The target is a beta-lactamase from Cyclobacterium, or possibly one domain of it. Its sequence is: MVRFNYYCYYLILSSVLLCISTSSVKCQQLLNDYLLTLDGSVELSYIIQDKEGNVLSKLNADKKIPSASIIKIPLLIYFMQNVEEGKVKLSDSYQLKEADKVGGSGKLQYKPTAYPATYEYLAKEMIRVSDNTATNILIRKLGLQQFQEWLRENGYKTTQLNRFMMDFEAIALGQQNYLSAEEMNRLLLGLLNGQLLNKASAYQAIEWLKNCEDDNALPHLLPDGIAVAHKTGTLEYVRGDAGILYGEKTIVLTVMVEHFSNVANADKIIAEIGRLAYQEFAQ

The binder is a 68-residue minibinder, which starts as: EPPQIPYDMGEGDFIRFAKVLLRVALRTGNPEFLELHEEFAELVESGEADRESAREHMERFREVARRE

A model of the two together, with the target as the first chain:
């Protein structure tokens, strides 16, 4: 009886294993298998969470990393809190000054002096095209010290805004903006779950993040129609993307690549992680 | 650790960096910063400035600044 049942059990297991093997034509590489293929010189840090905050996968998630433009996510959240508190009015205009203009990303640097940029326009362009002139105007409006205190008071000890965008003297002196993947995901979860902004403000911030134009990283290998609310960042030795991926299940992820050979290779790594995270956790 | 310079530097940014070098040279009176400025300004004027040369001058800037 027991021995006969044991043979039945083996036949069932063999059939299941054979079915799995013959149907593997559409099986894709798992995230952990992909990570084993990466060049040892590249340093990867990431965290992937579901909308409840359960950690689905992570690596070096507490590492302090230069934030690049990903710092614009917590800056957007703090900006919207100031709007909710009545300290900023989205429809109010800021008169562009020549002293505001910095280079890099964005088109506000090419507008004439006294161009009347609304605070809504500034926030949208900061996210959409990573506009550095808009970003620096918003930092000055909100107060650099007040933003730093807000980060600390809310337990974001690794996330730091220590310099303005395109501040070459600060960069040369070794001043830098920082994040960790863990803290960035906690900010994004707080945004997603209504913990940081009211419902209307959170919806608007998320819609602006969905309109981030840089689709070369997390969104690049996703199926058409999958929305990603995200912000990319690039420095000479850092490339990253942080966002909310809207599959059948919503996931939150921050991926940072350091010491890449070129930006395209870093983008490929981030895009593959996005694809595999979607496949494994967001369907 | 090498400086983490912005990846998206354009021609106007090389001009802005040259101006930073001059401003620091004038503020400090340190001739090494003036030499950095003169060298990088020549690269800008010749159209040869790029991210690599900007990074190299930032590294040298940092070395000079640490000796201050």
């Amino acid at each position: 009886m027991v021995r006969f049942n044991y043979y039945c059990y083996y036949l069932i297991l063999s059939s299941v294993l054979l079915c799995i093997s013959t149907s593997s034509v559409k099986c894709q590489q798992l995230l952990n298998d992909y990570l084993l293929t990466l060049d040892g010189s590249v340093e990867l840090s990431y965290i992937i969470q579901d909308k409840e905050g359960n950690v689905l996968s992570k690596l070096n998630a507490d590492k302090k990393i230069p934030s690049a433009s990903i710092i614009k996510i917590p800056l957007l959240i703090y900006f919207m809190q100031n709007v909710e508190e009545g300290k900023v009015k989205l429809s109010d205009s800021y008169q562009l000054k020549e002293a505001d203009k910095v280079g890099g990303s964005g088109k506000l640097q090419y507008k004439p002096t006294a161009y009347p940029a609304t605070y809504e326009y500034l926030a949208k362009e900061m996210i959409r095209v990573s506009d550095n002139t808009a970003t620096n105007i918003l930092i000055r409006k909100l107060g650099l010290q007040q933003f730093q205190e807000w980060l600390r008071e809310n337990g974001y000890k690794t996330t730091q805004l220590n310099r303005f965008m395109m501040d070459f003297e600060a960069i040369a002196l070794g001043q830098q903006n920082y994040l960790s993947a863990e803290e960035m995901n906690r900010l994004l979860l707080g945004l997603l779950n209504g913990q940081l902004l009211n419902k209307a403000s959170a919806y608007q911030a998320i819609e602006w993040l969905k309109n981030c134009e840089d689709d070369n990283a997390l969104p690049h290998l996703l199926p058409d129609g999958i929305a990603v609310a995200h912000k990319t960042g690039t420095l000479e030795y850092v490339r990253g993307d942080a966002g909310i991926l809207y599959g059948e299940k919503t996931i939150v992820l921050t991926v940072m690549v350091e010491h890449f050979s070129n930006v395209a290779n870093a983008d490929k790594i981030i895009a593959e992680i996005g694809r595999l995270a979607y496949q494994e956790f967001a369907q | 650790e090498p400086p983490q310079i912005p990846y998206d530097m354009g021609e106007g940014d090389f001009i802005r960096f040259a101006k930073v070098l001059l401003r620091v040279a004038l503020r400090t009176g340190n001739p090494e910063f003036l030499e950095l400025h003169e060298e990088f300004a020549e690269l800008v004027e010749s159209g040869e400035a790029d991210r690599e040369s900007a990074r190299e001058h930032m590294e040298r800037f940092r070395e000079v600044a640490r000796r201050e």

The site includes a largely hydrophobic helical stretch of the target (F168, E169, I171, A172 and L173), a segment from T234 to V238, and a loop around V102. The binder meets it with its N-terminal loop and its first and third helices. Every residue numbered above 100 belongs to the target, and the others named here belong to the binder.

All structures and binding outcomes here are computed predictions, not measurements. Each step makes one or two swaps in the reference, meaning the best design so far.

## Step 1: M9Q and R16E

Is binding preserved with M to Q at position 9 and R to E at position 16?

Prediction: No, it is greatly reduced. In the reference, both residues rest against the target's F168, and R16 also reaches V102. The variant cannot be placed reliably, so its contacts are unknown. Added polarity beside F168, or a negative charge near E169, could be responsible. Neither swap is kept.

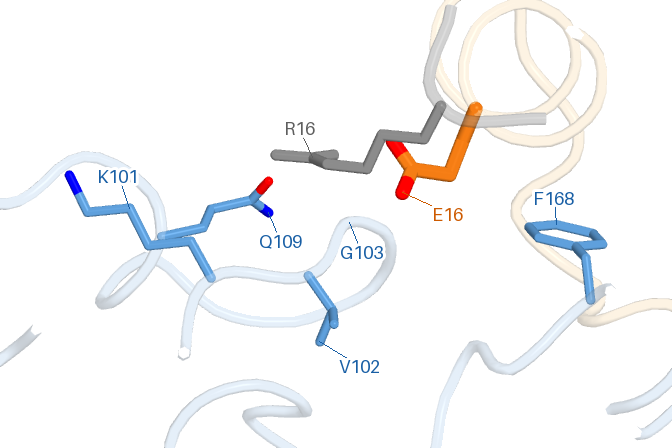
R to E at position 16, with the old side chain gray, the new one orange, and target residues including V102 and F168 blue. In every panel, a dashed line is a polar contact in that particular model; the text counts only contacts that most of the models share.

## Step 2: R62Y

What is the verdict on R to Y at position 62?

Prediction: Beneficial. On the third helix, R62 hydrogen-bonds to the backbone of the target's A172. Tyrosine instead lies against L173 and G174, suggesting that a ring suits this uncharged surface. Elsewhere, P3 settles onto I171 and A172, while D13 lets go of G103 and G104. This design becomes the reference.

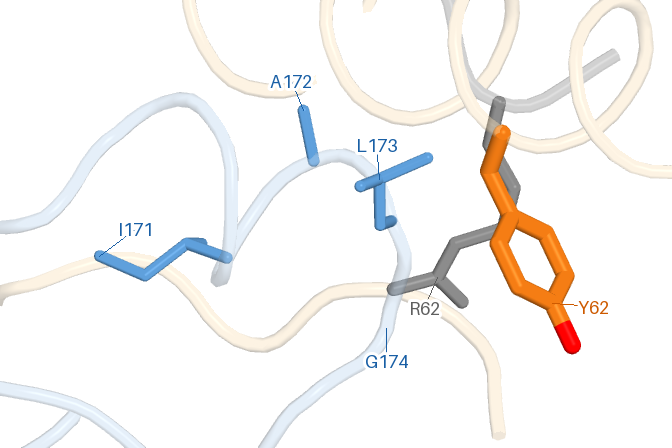
R to Y at position 62, beside target residues I171 to G174.

## Step 3: I5Y

Does I to Y at position 5 leave affinity intact?

Prediction: No, affinity drops sharply. This loop residue keeps its backbone hydrogen bond with the target's E236 but stops packing against it. The ring probably fits less well than a compact, branched side chain. A new salt bridge from R51 to E236 does not compensate, and the reference stands.

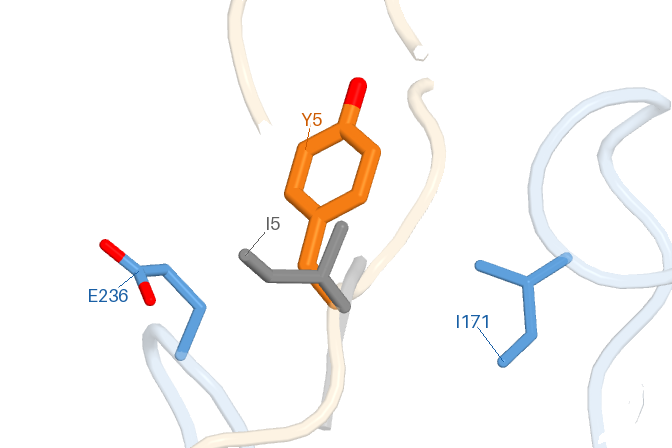
I to Y at position 5, with the target's I171 and E236.

## Step 4: R16Y and F61I

If R to Y at position 16 and F to I at position 61 were the only differences from the reference, would binding stay the same?

Prediction: No, it would decrease a great deal. Y16 holds on to the target's F168 but loses V102, and I61 holds A172 but loses L173. Each covers less of the site, so either could contribute. Both are dropped.

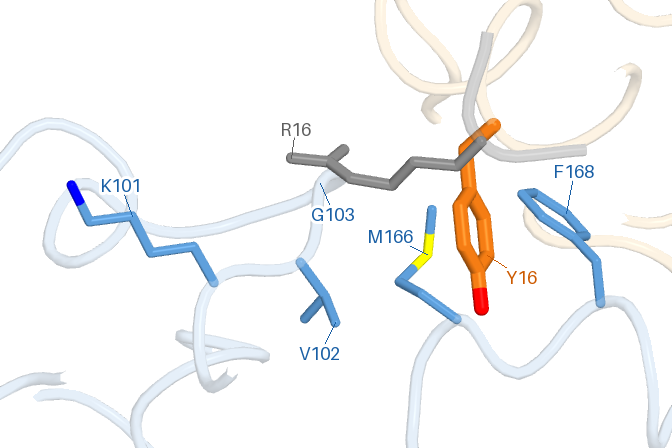
R to Y at position 16, near the target's V102, M166 and F168.

## Step 5: E1Y and I5F

Is binding preserved with E to Y at position 1 and I to F at position 5?

Prediction: No, it is much weaker. Where E1 only grazes the target, Y1 packs against Y237 and H259 and hydrogen-bonds to the latter. But F5 loses the packing on E236, just as Y5 does. That echo casts suspicion on the ring at position 5, though the paired swaps cannot be separated. The reference is unchanged.

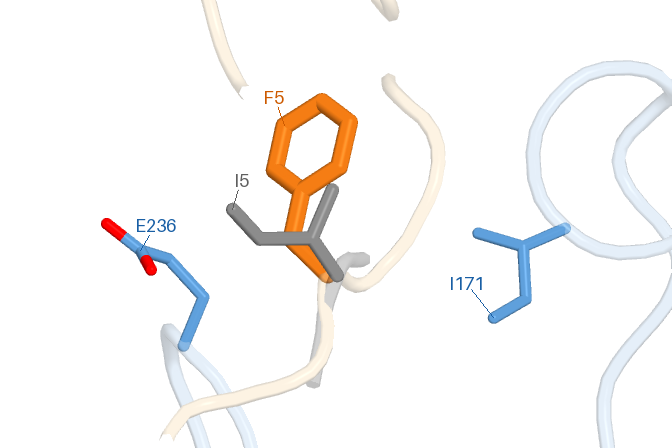
I to F at position 5, with the target's I171 and E236.

## Step 6: D13N and Y62F

What is the verdict on D to N at position 13 with Y to F at position 62?

Prediction: Strongly detrimental. In the reference, D13 touches the target's F168, and Y62 covers L173 and G174. The swaps look mild, removing a charge and a hydroxyl, yet no dependable bound arrangement emerges. There are no new contacts to explain why, and neither swap is kept.

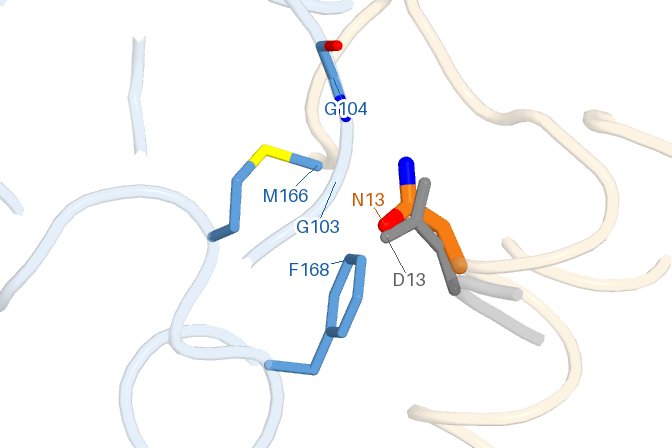
D to N at position 13, near the target's G103, G104, M166 and F168.

## Step 7: F61P

Does F to P at position 61 leave affinity intact?

Prediction: No, affinity falls steeply. F61 sits against the target's A172 and L173, whereas proline makes no lasting contact, and neighbouring Y62 loses L173 too. Proline removes a broad hydrophobic surface and, lacking a backbone NH, may also distort the third helix. F61 stays.

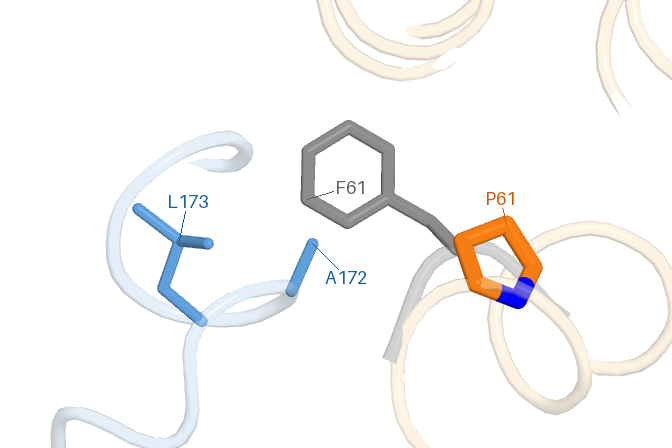
F to P at position 61, with the target's A172 and L173.

## Step 8: R16W

If R to W at position 16 were the only change, would binding stay the same?

Prediction: No, it would decrease sharply. Tryptophan keeps the target's F168 and adds a hydrogen bond to the backbone of M166, but gives up V102, as tyrosine does. D13 also comes off F168, and P6 off I171. The bulky ring may unsettle a cluster that flexible arginine fits into. R16 stays.

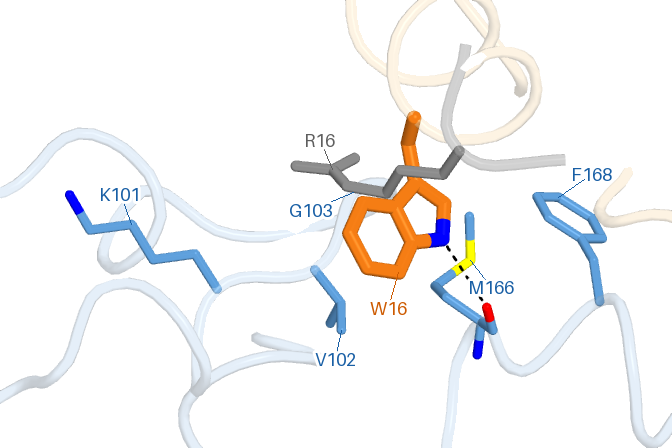
R to W at position 16, near the target's V102, M166 and F168.

## Step 9: P3Y and I5L

Is binding preserved with P to Y at position 3 and I to L at position 5?

Prediction: No, it is greatly reduced. Y3 only brushes the target's I171 and A172, where proline packs. L5 retains the backbone hydrogen bond, but its packing moves from E236 to F168. Leucine and isoleucine are the same size, so shape may matter here, although Y3 could also account for the loss. Both are discarded.

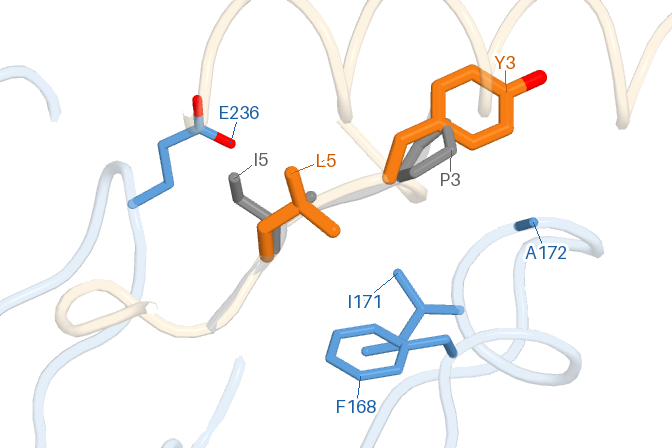
P to Y at position 3 and I to L at position 5, with the target's F168, I171, A172 and E236.

## Step 10: P3I and I5V

What is the verdict on P to I at position 3 with I to V at position 5?

Prediction: Beneficial. I3 touches the target's A172, though not I171. Valine, branched close to the backbone like isoleucine, keeps both the hydrogen bond and the packing with E236. R51 gains packing and a salt bridge there, while the binder's E52 no longer sits near that like charge.

The same salt bridge appears in steps 3 and 9, so it is evidently not enough alone. Neither swap can take sole credit, and both enter the reference.

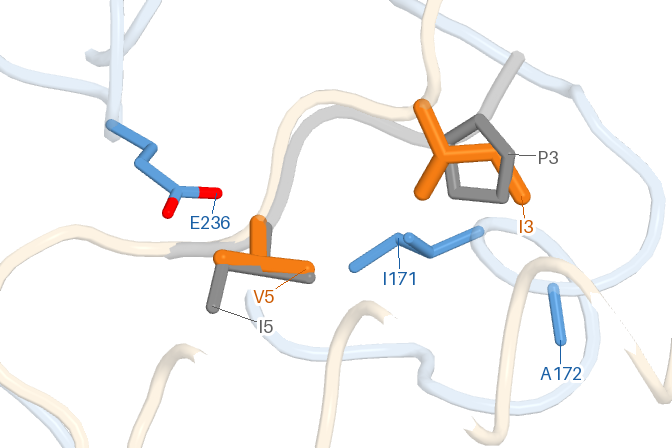
P to I at position 3 and I to V at position 5, with the target's I171, A172 and E236.

## Step 11: P6Q and F17Y

Do P to Q at position 6 and F to Y at position 17 leave affinity intact?

Prediction: No, affinity drops heavily. In the reference, P6 nestles among the target's M166, F168 and I171, and F17 also meets F168. Both swaps add polar groups at this greasy patch, a plausible cause, but the variant's placement is too uncertain to check. The reference stands.

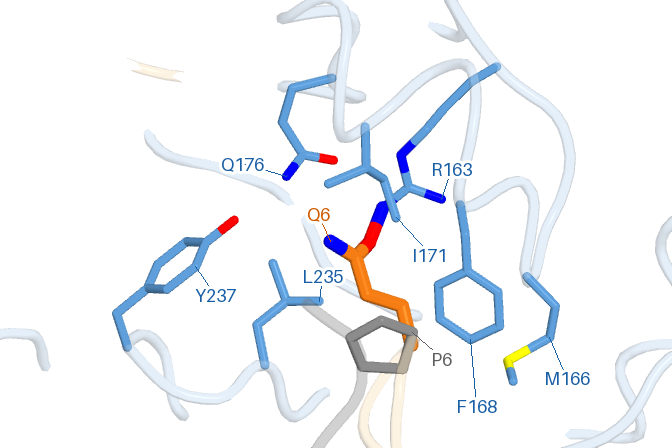
P to Q at position 6, among target residues including M166, F168 and I171.

## Step 12: E1M and S46R

If E to M at position 1 and S to R at position 46 were the only differences, would binding stay the same?

Prediction: Yes, it would remain about the same. Neither the loop's tip nor position 46, on the second helix, holds a consistent contact with the target before or after. I3 picks up I171 without a clear benefit, and the swaps are not carried forward.

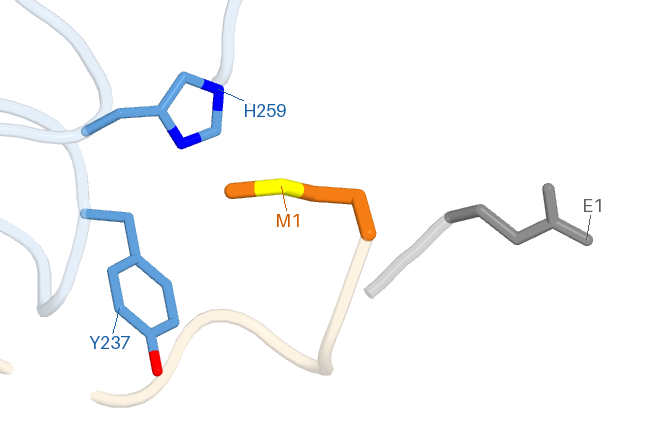
E to M at position 1, with the old binder laid onto the new pose near the target's Y237 and H259.

## Step 13: E1M and P2I

Is binding preserved with E to M at position 1 and P to I at position 2?

Prediction: Preserved and improved. Neither old residue has a stable contact. Now M1 leans on the target's Y237, I2 skims G174, and I3 adds I171. Since M1 finds no partner in step 12, replacing the rigid proline may help it reach Y237, though the position 2 swap is not tested alone. Both join the reference.

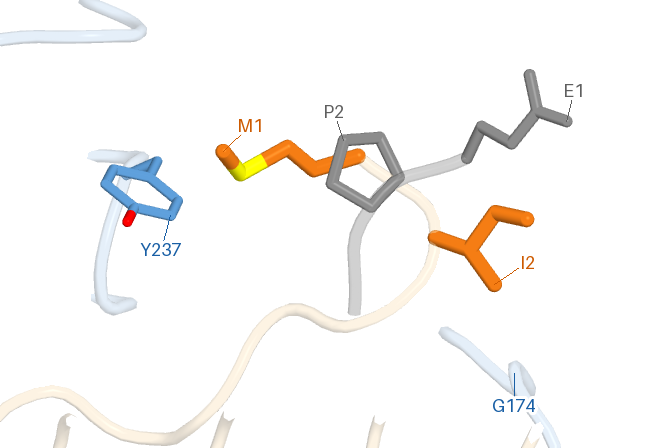
E to M at position 1 and P to I at position 2, with the target's G174 and Y237.

## Step 14: I3Y and R27N

What is the verdict on I to Y at position 3 with R to N at position 27?

Prediction: Strongly detrimental. Y3 keeps the packing on the target's I171 and A172 and adds a hydrogen bond to the A172 backbone. However, short, neutral N27 loses the salt bridge to E169, and Y62 slips off G174. The missing charge pair is a plausible cause, but Y3 also features in the loss at step 9. Neither swap is kept.

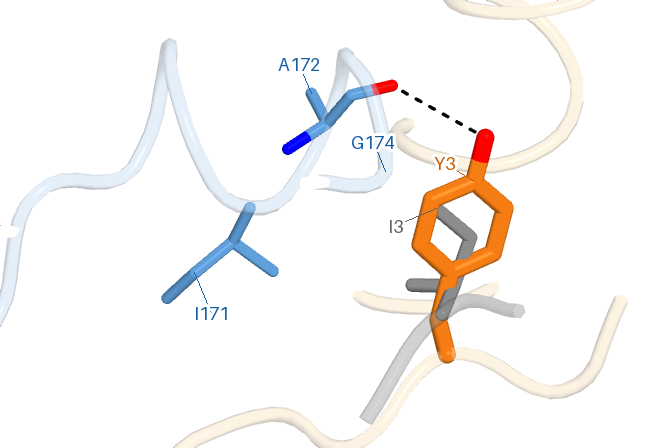
I to Y at position 3, with the target's I171, A172 and G174.

## What this target wants

The best design overall comes from step 13 and is predicted to bind far better than the start. It carries M1, I2, I3, V5 and Y62: MIIQVPYDMGEGDFIRFAKVLLRVALRTGNPEFLELHEEFAELVESGEADRESAREHMERFYEVARRE

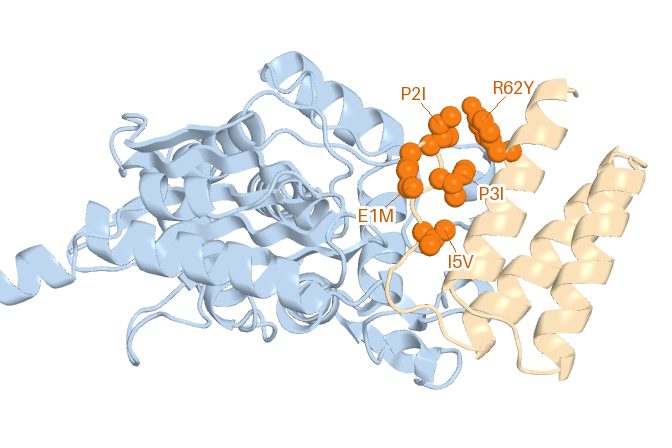
The final complex, with the target pale blue, the binder pale orange, and side chains that differ from the start as orange spheres.

The predictions favor a close-fitting cluster around the target's F168, built from the binder's P6, M9, D13, R16, F17 and M58. Beside it, they favor aromatic F61 and Y62 over A172 to G174. In the N-terminal loop, they prefer nonaromatic, hydrophobic residues at positions 1 to 3, and valine or isoleucine at position 5, against E236. Q4 and Y7 supply further contacts around L235. Arginines complete the modelled interface, with R23 and R27 pairing with E169, and R51 and R55 with E236.

The clearest things to avoid, each predicted to be costly alone, are tyrosine at position 5, tryptophan at 16 and proline at 61. Paired swaps also caution against altering polarity or charge around F168, placing tyrosine at position 3, and giving up the R27 salt bridge.